Substitutions in a minibinder against phosphoserine phosphatase RsbX

The target is phosphoserine phosphatase RsbX from Actinomycetes.

Target sequence: MRDNGRFGPIEWAVAGRPRPGEHSCGDLPIAIQIDHDAALFGVLDGLGHGPEAARAAHIAVDVLKDACDERLEVLVQLCHRMLSGTRGVAMTLARIDFSAGGLCWTGVGNVAANLAAKAISGVRISSSVRLTAGIVGYRIPEVTPAKVVPIRAGDLLVIATDGITDDHLDHIDFAASATAIAEQILVKHAKDTDDAMVLAARHRGIST

Starting binder sequence: SKIWRLKFAKERYITRIEINEQDIKQDRETLKTSSDGKARARATKQIPESKQLIKEDKAKLKITIAALKAEIKREQ

Modelled complex:
Amino acid sequence: MRDNGRFGPIEWAVAGRPRPGEHSCGDLPIAIQIDHDAALFGVLDGLGHGPEAARAAHIAVDVLKDACDERLEVLVQLCHRMLSGTRGVAMTLARIDFSAGGLCWTGVGNVAANLAAKAISGVRISSSVRLTAGIVGYRIPEVTPAKVVPIRAGDLLVIATDGITDDHLDHIDFAASATAIAEQILVKHAKDTDDAMVLAARHRGIST
Amino acid sequence: SKIWRLKFAKERYITRIEINEQDIKQDRETLKTSSDGKARARATKQIPESKQLIKEDKAKLKITIAALKAEIKREQ
């Protein structure tokens, strides 16, 4: 899968593929602009692989599209209710408020998200999402807190499933497009044993 | 389908009510245990806002449940 776009000041791209030897990918992205003021990004990892994992991820994406203006805590709980009877998903959601310069995010399971910036020594990670243990659609804690951190021009949000190796941020070309960054992460860091998905969202500053 | 859209709306209102009830519970705990003036001020302001949202959503939920029951019966 490949997709890309621009929401206000945010250039974003998605790169992903199913586990080698399978046609269905259990990893799915979401990228939605909310009016003129914000965007919702996310990556979902359907438990297991193949068609059943893909089905769980697709239901979650549909819920998120239909209710995208809700608080992240509501979105997680609503997905949990609507995924009952499926294999469930891990998910990480991030909303960027363009004018406030805020990144609000939350994660359940093992979908990593990091806010990165260019540094003299390479890549600096300014913040990482705190992941709550659980499986959306099966078992989550009563409270799935969302946290707000600042996001500024030049910052890069990367959301990656566990099919992407942990060192995927070691070498980021901040001169490249969001599409090129997402593609290079997938090519270099996707594991042969799993579905793999990465979303990159680059804050470019003023909306064009 | 219309039934699916009504079931989704029902679940959305239930979820919003539950989250707002949890917020009130947390805000009351903050007022009971915290000495942080900013946290206490936020909790004091948020409780009535959460109560109003719950009231509105309970009214919408009642209407949605009735509409869902009627639509299920019509499609039988």
């Amino acid at each position: 899968m490949r997709d890309n776009g621009r929401f206000g000041p945010i250039e974003w791209a998605v790169a992903g593929r199913p586990r080698p030897g399978e046609h269905s990918c259990g990893d799915l992205p979401i990228a939605i602009q909310i009016d003129h003021d914000a965007a919702l990004f996310g990556v979902l990892d359907g438990l297991g692989h193949g068609p059943e994992a893909a089905r769980a991820a697709h239901i979650a994406v549909d819920v998120l599209k239909d209710a995208c203006d809700e608080r992240l805590e509501v979105l997680v709980q609503l997905c949990h209710r609507m995924l009952s009877g499926t294999r469930g998903v891990a998910m990480t959601l991030a909303r960027i408020d363009f004018s406030a310069g805020g990144l609000c995010w939350t994660g359940v399971g093992n979908v990593a998200a990091n806010l990165a910036a260019k540094a003299i020594s390479g890549v600096r990670i300014s913040s990482s999402v705190r992941l709550t243990a659980g499986i959306v659609g099966y078992r989550i804690p009563e409270v799935t807190p969302a946290k707000v951190v600042p996001i500024r021009a030049g910052d890069l949000l990367v959301i990656a499933t566990d099919g992407i190796t942990d060192d995927h941020l070691d070498h980021i070309d901040f001169a490249a497009s969001a599409t090129a960054i997402a593609e290079q992460i997938l090519v270099k860091h996707a594991k042969d044993t799993d579905d793999a998905m990465v979303l990159a969202a680059r804050h470019r500053g003023i909306s064009t | 389908s219309k039934i699916w859209r009504l079931k989704f709306a029902k679940e959305r209102y239930i979820t919003r009510i539950e989250i707002n009830e949890q917020d009130i519970k947390q805000d009351r705990e903050t007022l009971k245990t915290s000495s942080d003036g900013k946290a206490r001020a936020r909790a004091t302001k948020q409780i009535p806002e959460s109560k109003q949202l719950i009231k509105e959503d309970k009214a919408k939920l009642k209407i949605t449940i009735a509409a869902l029951k009627a639509e299920i019966k019509r499609e039988q």

Every structure and binding effect described here is predicted by computation, not measured.

The first mutant, Phe8Asn, is predicted to weaken binding relative to the starting design. Phe8 sits on the binder's first helix and lays its ring against the target's Val63, Asp66, Ala67, Leu78 and Met82, a mostly hydrophobic patch. With Asn8, the binder cannot be placed on the target with confidence. A small, polar amide is probably a poor replacement for a ring that covers so much nonpolar surface. The starting design remains the running best.

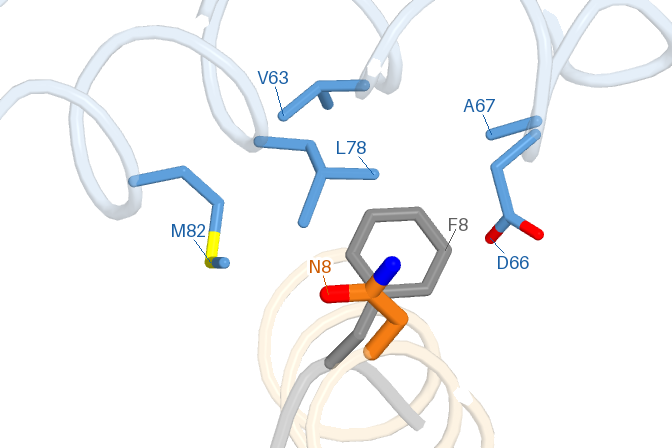
Phe8Asn, with the old side chain in gray, the new one in orange, and target residues Val63, Asp66, Ala67, Leu78 and Met82 in blue. These views use one predicted model apiece and draw its polar contacts as dashes; the text follows the consensus of the predictions, so the two can differ.

With Glu11Ile + Arg12His + Ile14Glu, computed binding goes down sharply. In the running best, binder Glu11 forms a salt bridge with target Arg81 and touches Met82, while binder Ile14 rests against the same arginine. Binder Arg12 pairs with the target's Asp69 and Glu70. The mutant has no reliable bound structure. Neither isoleucine nor a mostly neutral histidine would be likely to keep those salt bridges, but the loss cannot be assigned to any one of the three substitutions. None is kept.

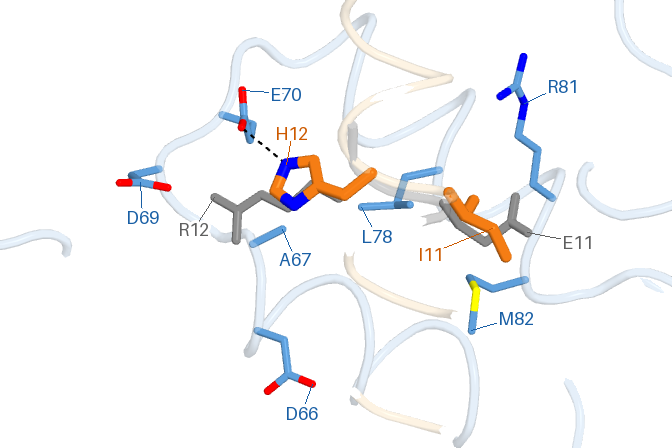
Arg12His and Glu11Ile, with target residues Asp66, Ala67, Asp69, Glu70, Leu78, Arg81 and Met82.

Thr15Trp is computed to be highly unfavorable. Thr15 lies in the middle of the first helix's binding face, against Val74, Gln77 and Leu78 on a target helix. No trustworthy placement emerges for the tryptophan mutant. The likely reason is space: where a threonine already reaches the opposing helix, a bulky indole could hold the two surfaces apart. The running best is unchanged.

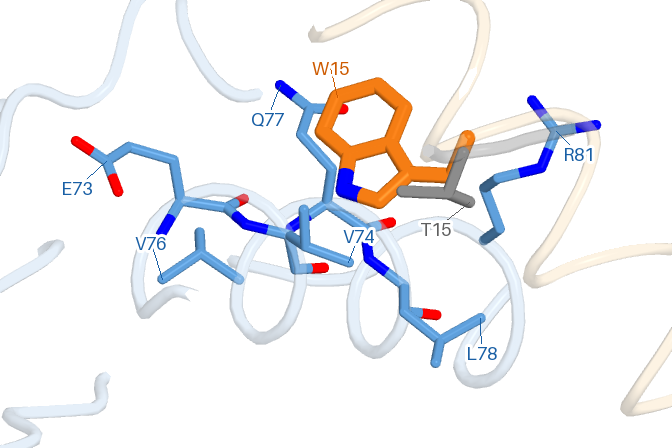
Thr15Trp laid onto the earlier design's pose, with target residues Glu73, Val74, Val76, Gln77, Leu78 and Arg81.

Arg12Ile is expected to reduce affinity greatly. Besides its salt bridges to Asp69 and Glu70 in a target loop, binder Arg12 donates a hydrogen bond to the backbone of target Asp66 and lies along Ala67, Glu70 and Leu78. Isoleucine offers nonpolar surface but lacks the reach, the charge and the hydrogen bond donors, and the mutant's position on the target is uncertain. This acidic loop appears to suit a long, positive side chain, and Arg12 stays.

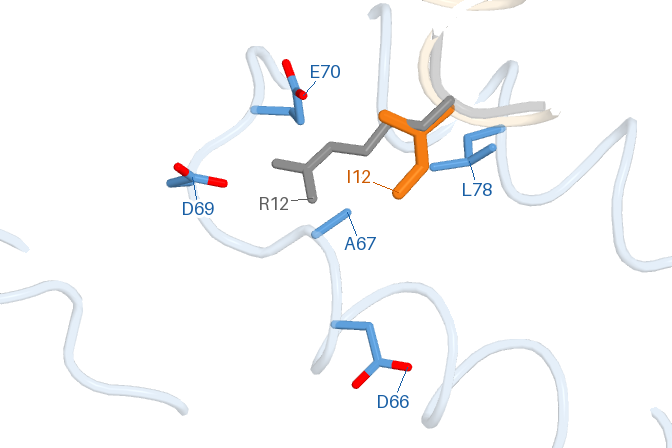
Arg12Ile superimposed on the earlier design's pose, with target residues Asp66, Ala67, Asp69, Glu70 and Leu78.

Thr15Ala is predicted to strengthen binding by a large margin. Alanine keeps the contacts with target Gln77 and Leu78 and gives up the one with Val74. New hydrogen bonds appear farther along the helix, from binder Glu18 to target Gln77 and from binder Gln22 to the backbone of target Val143. A lone methyl group may let the helices settle together so that these neighbors reach their partners, which would also fit the result with tryptophan. Alanine also favors a helix more than threonine does. This mutant becomes the running best.

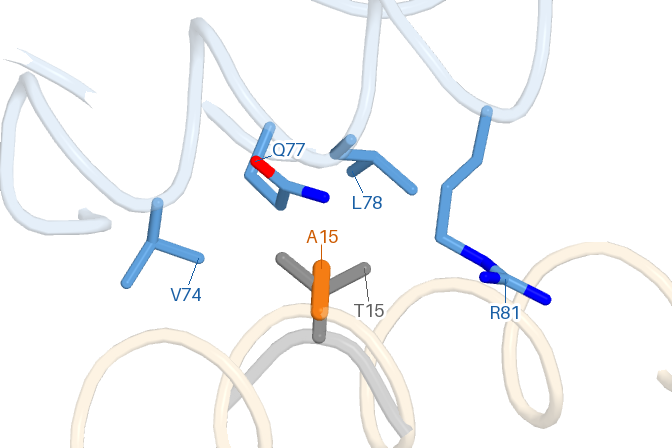
Thr15Ala, with target residues Val74, Gln77, Leu78 and Arg81.

When Asp57Asn is added, predicted affinity increases. Position 57 is on the binder's second helix, and neither residue holds a lasting contact with the target, so the contacts do not explain the gain. Removing a negative charge might help at a distance, given the acidic residues at the target site, but that is conjecture. Asn57 is carried forward together with Ala15.

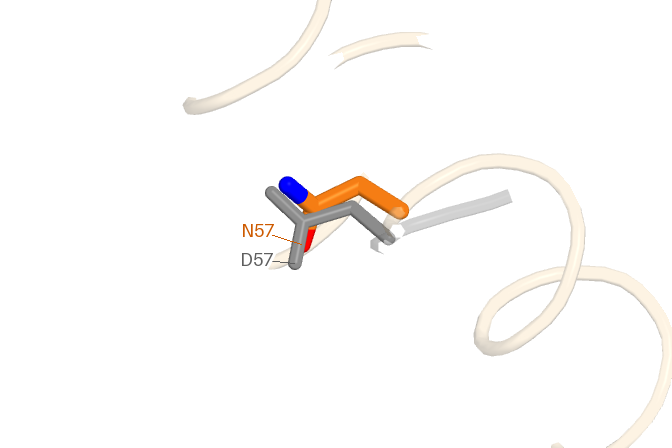
Asp57Asn, with no target residue near enough to be drawn.

For Arg16His, computed binding goes down steeply. Binder Arg16, on the first helix, makes a salt bridge to target Glu70 and leans on Val74. Histidine still touches both, but a hydrogen bond to Glu70 replaces the salt bridge. Elsewhere, binder Gln22 gains a hydrogen bond to the backbone of target Glu142, while binder Phe8, Glu18 and Ile19 lose their packing against target Ala67, Gln77 and Val143, respectively. The shorter, mostly uncharged side chain seems unable to stand in for the ion pair, and the helix may shift as a result. Arg16 is retained.

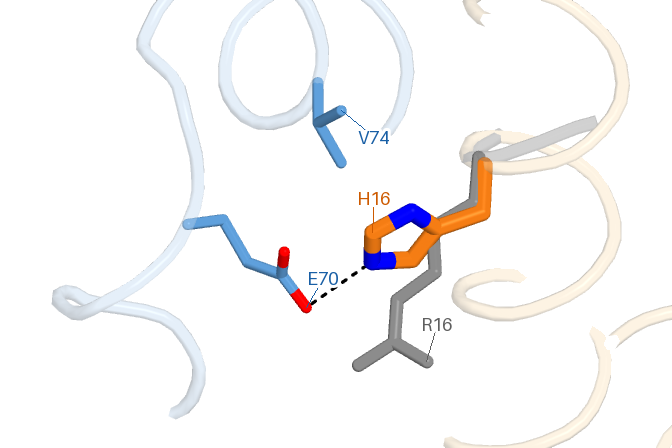
Arg16His, with target residues Glu70 and Val74.

Ile19Val is computed to be favorable. Binder Ile19, one helical turn beyond Ala15, touches the target's Glu73, Val74, Gln77 and Val143. Valine, one carbon smaller, keeps all of these except Val143. No new contact accounts for the improvement, although a more compact hydrophobic side chain may fit more easily between the two surfaces. Val19 joins Ala15 and Asn57 in the running best.

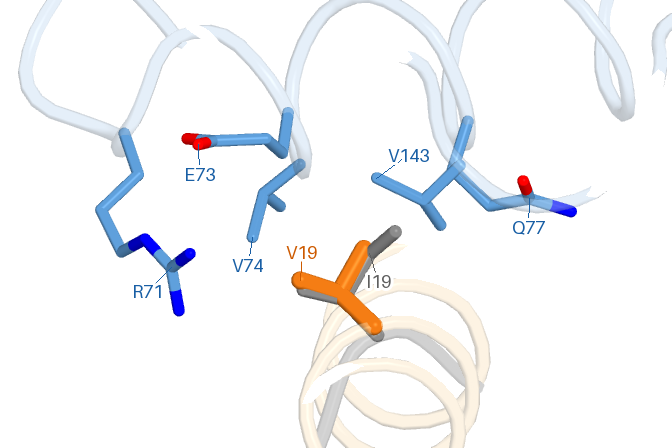
Ile19Val, with target residues Arg71, Glu73, Val74, Gln77 and Val143.

The next mutant, Arg16Met, is predicted to weaken binding severely. Methionine is long and flexible and could in principle cover target Val74 as the arginine does, but it has no charge to offer target Glu70. No dependable bound arrangement is found. Taken with the histidine mutant, this suggests that position 16 needs the salt bridge, and that neither length nor hydrogen bonding is enough without it. The substitution is dropped.

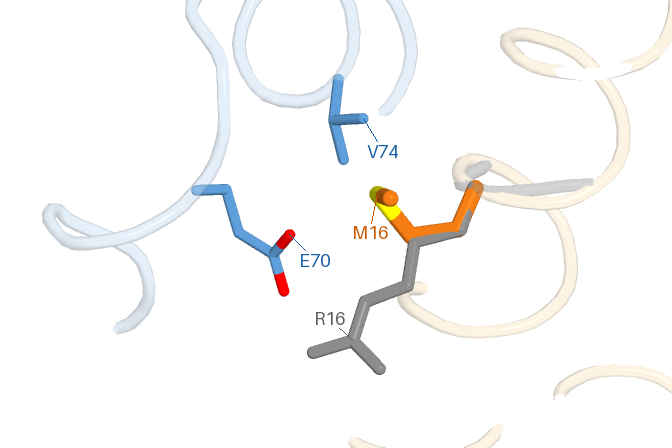
Arg16Met laid onto the earlier design's pose, with target residues Glu70 and Val74.

With Glu11Gln + Arg16Pro + Asp23Glu, predicted affinity decreases greatly. Binder Gln11 still touches target Met82, but holds Arg81 by a hydrogen bond in place of a salt bridge. Binder Pro16 keeps target Val74 and loses Glu70. Binder Glu23 preserves the salt bridge that Asp23 makes to target Arg71, but brings its negative charge close to target Glu73. Packing is also lost between binder Phe8 and target Ala67, and between binder Arg12 and target Glu70. Proline is a plausible cause, since it removes the arginine and tends to distort a helix, but all three substitutions could contribute. The running best stays as it is.

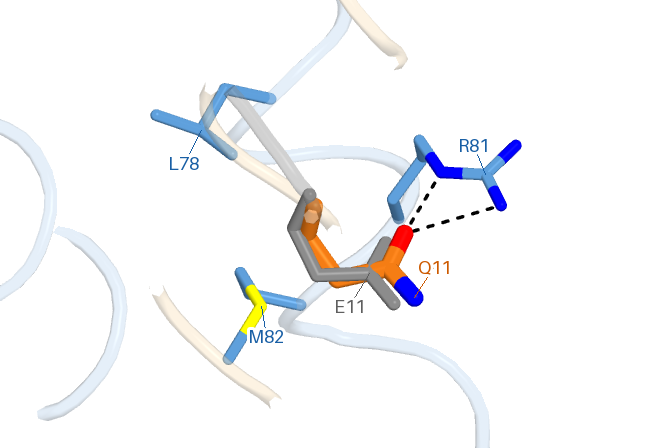
Glu11Gln, with target residues Leu78, Arg81 and Met82.

Glu11Phe + Gln22Tyr + Asp27Asn is expected to enhance affinity. Binder Phe11 gives up the salt bridge to target Arg81 and lies against that residue and Met82. Binder Tyr22 covers the target's loop residues Glu142 and Val143, as the glutamine does, and position 27 has no persistent contact before or after. Binder Ala15 regains target Val74, while binder Val19 loses target Gln77. The aromatic rings may bury more surface, and removing two negative charges may suit the acidic site, but these effects cannot be separated here. All three substitutions enter the running best.

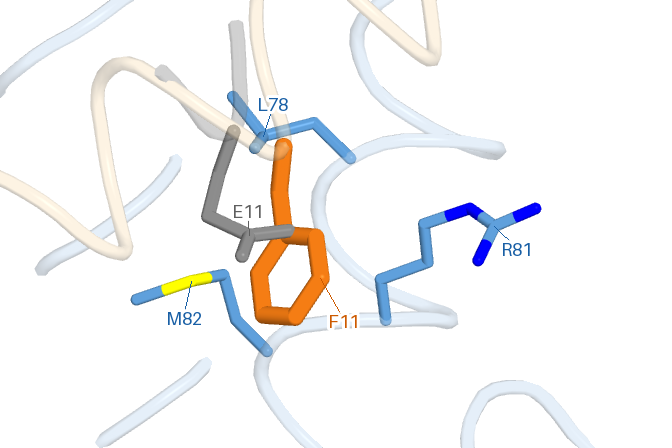
Glu11Phe, with target residues Leu78, Arg81 and Met82.

Val19Asp is computed to be strongly unfavorable. In the running best, Val19 nestles against target Glu73, Val74 and Val143. Aspartate still touches Val74 and forms a salt bridge with target Arg71, but it also sits near the like charge of Glu73. Binder Ala15 comes away from target Gln77 and Leu78, and binder Ile14 from target Arg81. The new ion pair apparently cannot pay for the repulsion and for placing a carboxylate in a partly nonpolar spot. Val19 stays.

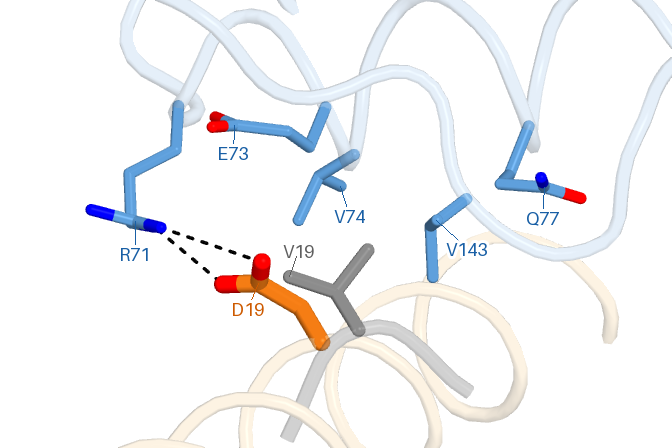
Val19Asp, with target residues Arg71, Glu73, Val74, Gln77 and Val143.

With Phe11Arg, computed binding goes far down. The ring that rests on target Arg81 and Met82 is replaced by a positive side chain, and the binder no longer adopts a well-defined position on the target. Repulsion from Arg81 is a reasonable inference, since both glutamate and phenylalanine are accommodated beside it. The mutant is set aside.

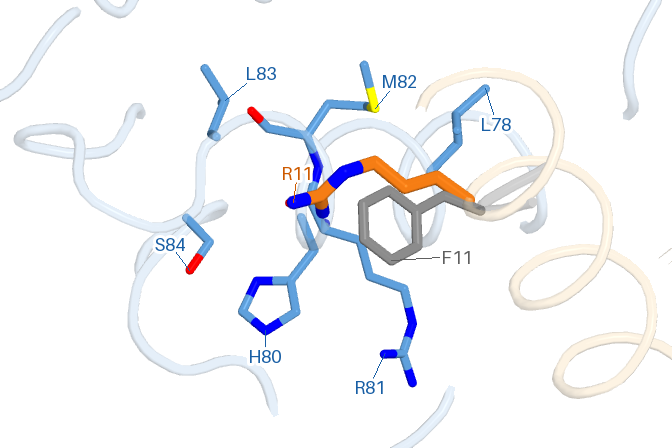
Phe11Arg superimposed on the earlier design's pose, with target residues Leu78, His80, Arg81, Met82, Leu83 and Ser84.

Lys25Arg leaves predicted affinity essentially unchanged. Binder Lys25, toward the far end of the first helix, forms a salt bridge with target Glu142, and arginine forms the same one. Either long, positive side chain seems to serve this loop residue. The running best keeps Lys25.

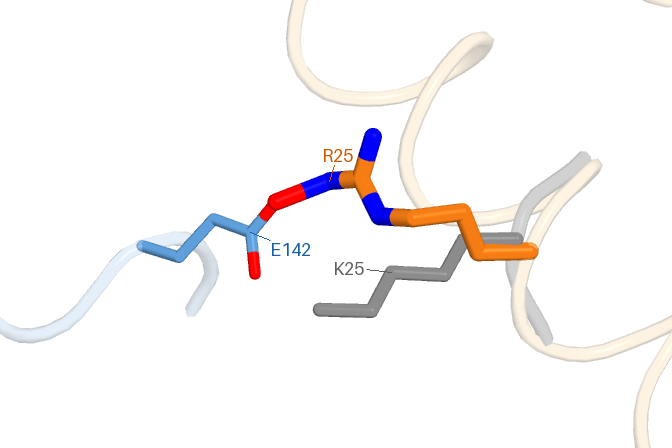
Lys25Arg, with target residue Glu142.

Phe11Gly is computed to be about neutral. Where phenylalanine covers target Arg81 and Met82, glycine only grazes Leu78 and Arg81, and binder Tyr22 also loses its contact with target Glu142. That a whole ring can go at so little cost suggests that Phe11 contributes little. The gain from Glu11Phe + Gln22Tyr + Asp27Asn may therefore owe more to the other two substitutions, or to removal of the glutamate. Likewise, the penalty for Phe11Arg probably comes from adding the arginine more than from losing the ring. Phe11 is retained.

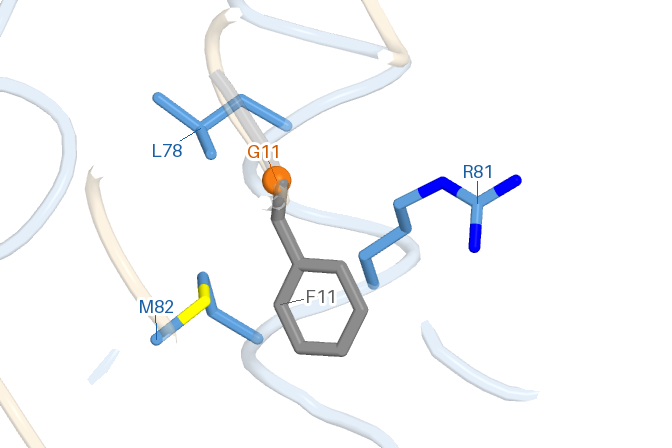
Phe11Gly, with target residues Leu78, Arg81 and Met82.

The best design overall carries Glu11Phe + Thr15Ala + Ile19Val + Gln22Tyr + Asp27Asn + Asp57Asn. Its predicted affinity is far higher than that of the starting design, and its interface is modelled with confidence.

Final binder sequence: SKIWRLKFAKFRYIARIEVNEYDIKQNRETLKTSSDGKARARATKQIPESKQLIKENKAKLKITIAALKAEIKREQ

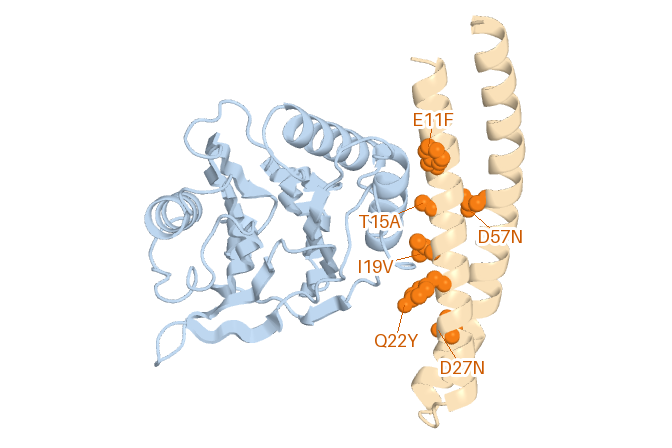
The whole final complex, with the target in pale blue, the binder in pale orange, and the side chains that differ from the start as orange spheres.

Against this target, the predictions favor a single helical face with a close-fitting nonpolar center and matched charges along its edge. Binder position 8 suits a large hydrophobic ring over the target's Val63, Leu78 and Met82. The center calls for smaller side chains: alanine at 15 against target Val74, Gln77 and Leu78, and valine at 19 against target Glu73, Val74 and Val143. Arginine is favored at both 12 and 16, facing the target's acidic loop at Asp69 and Glu70, and every mutant that replaces either is predicted to bind far more weakly.

Around this core, binder Glu18, Asp23 and Lys25 pair with target Arg81, Arg71 and Glu142, respectively, and binder Tyr22 covers target Glu142 and Val143, although the worth of each contact is not isolated. Position 25 accepts lysine or arginine, and position 11 accepts phenylalanine or glycine. Away from the interface, asparagine is preferred to aspartate at 57. The predictions argue against a small polar residue at 8, a positive charge at 11, loss of the arginines at 12 and 16, bulk at 15 and a negative charge at 19.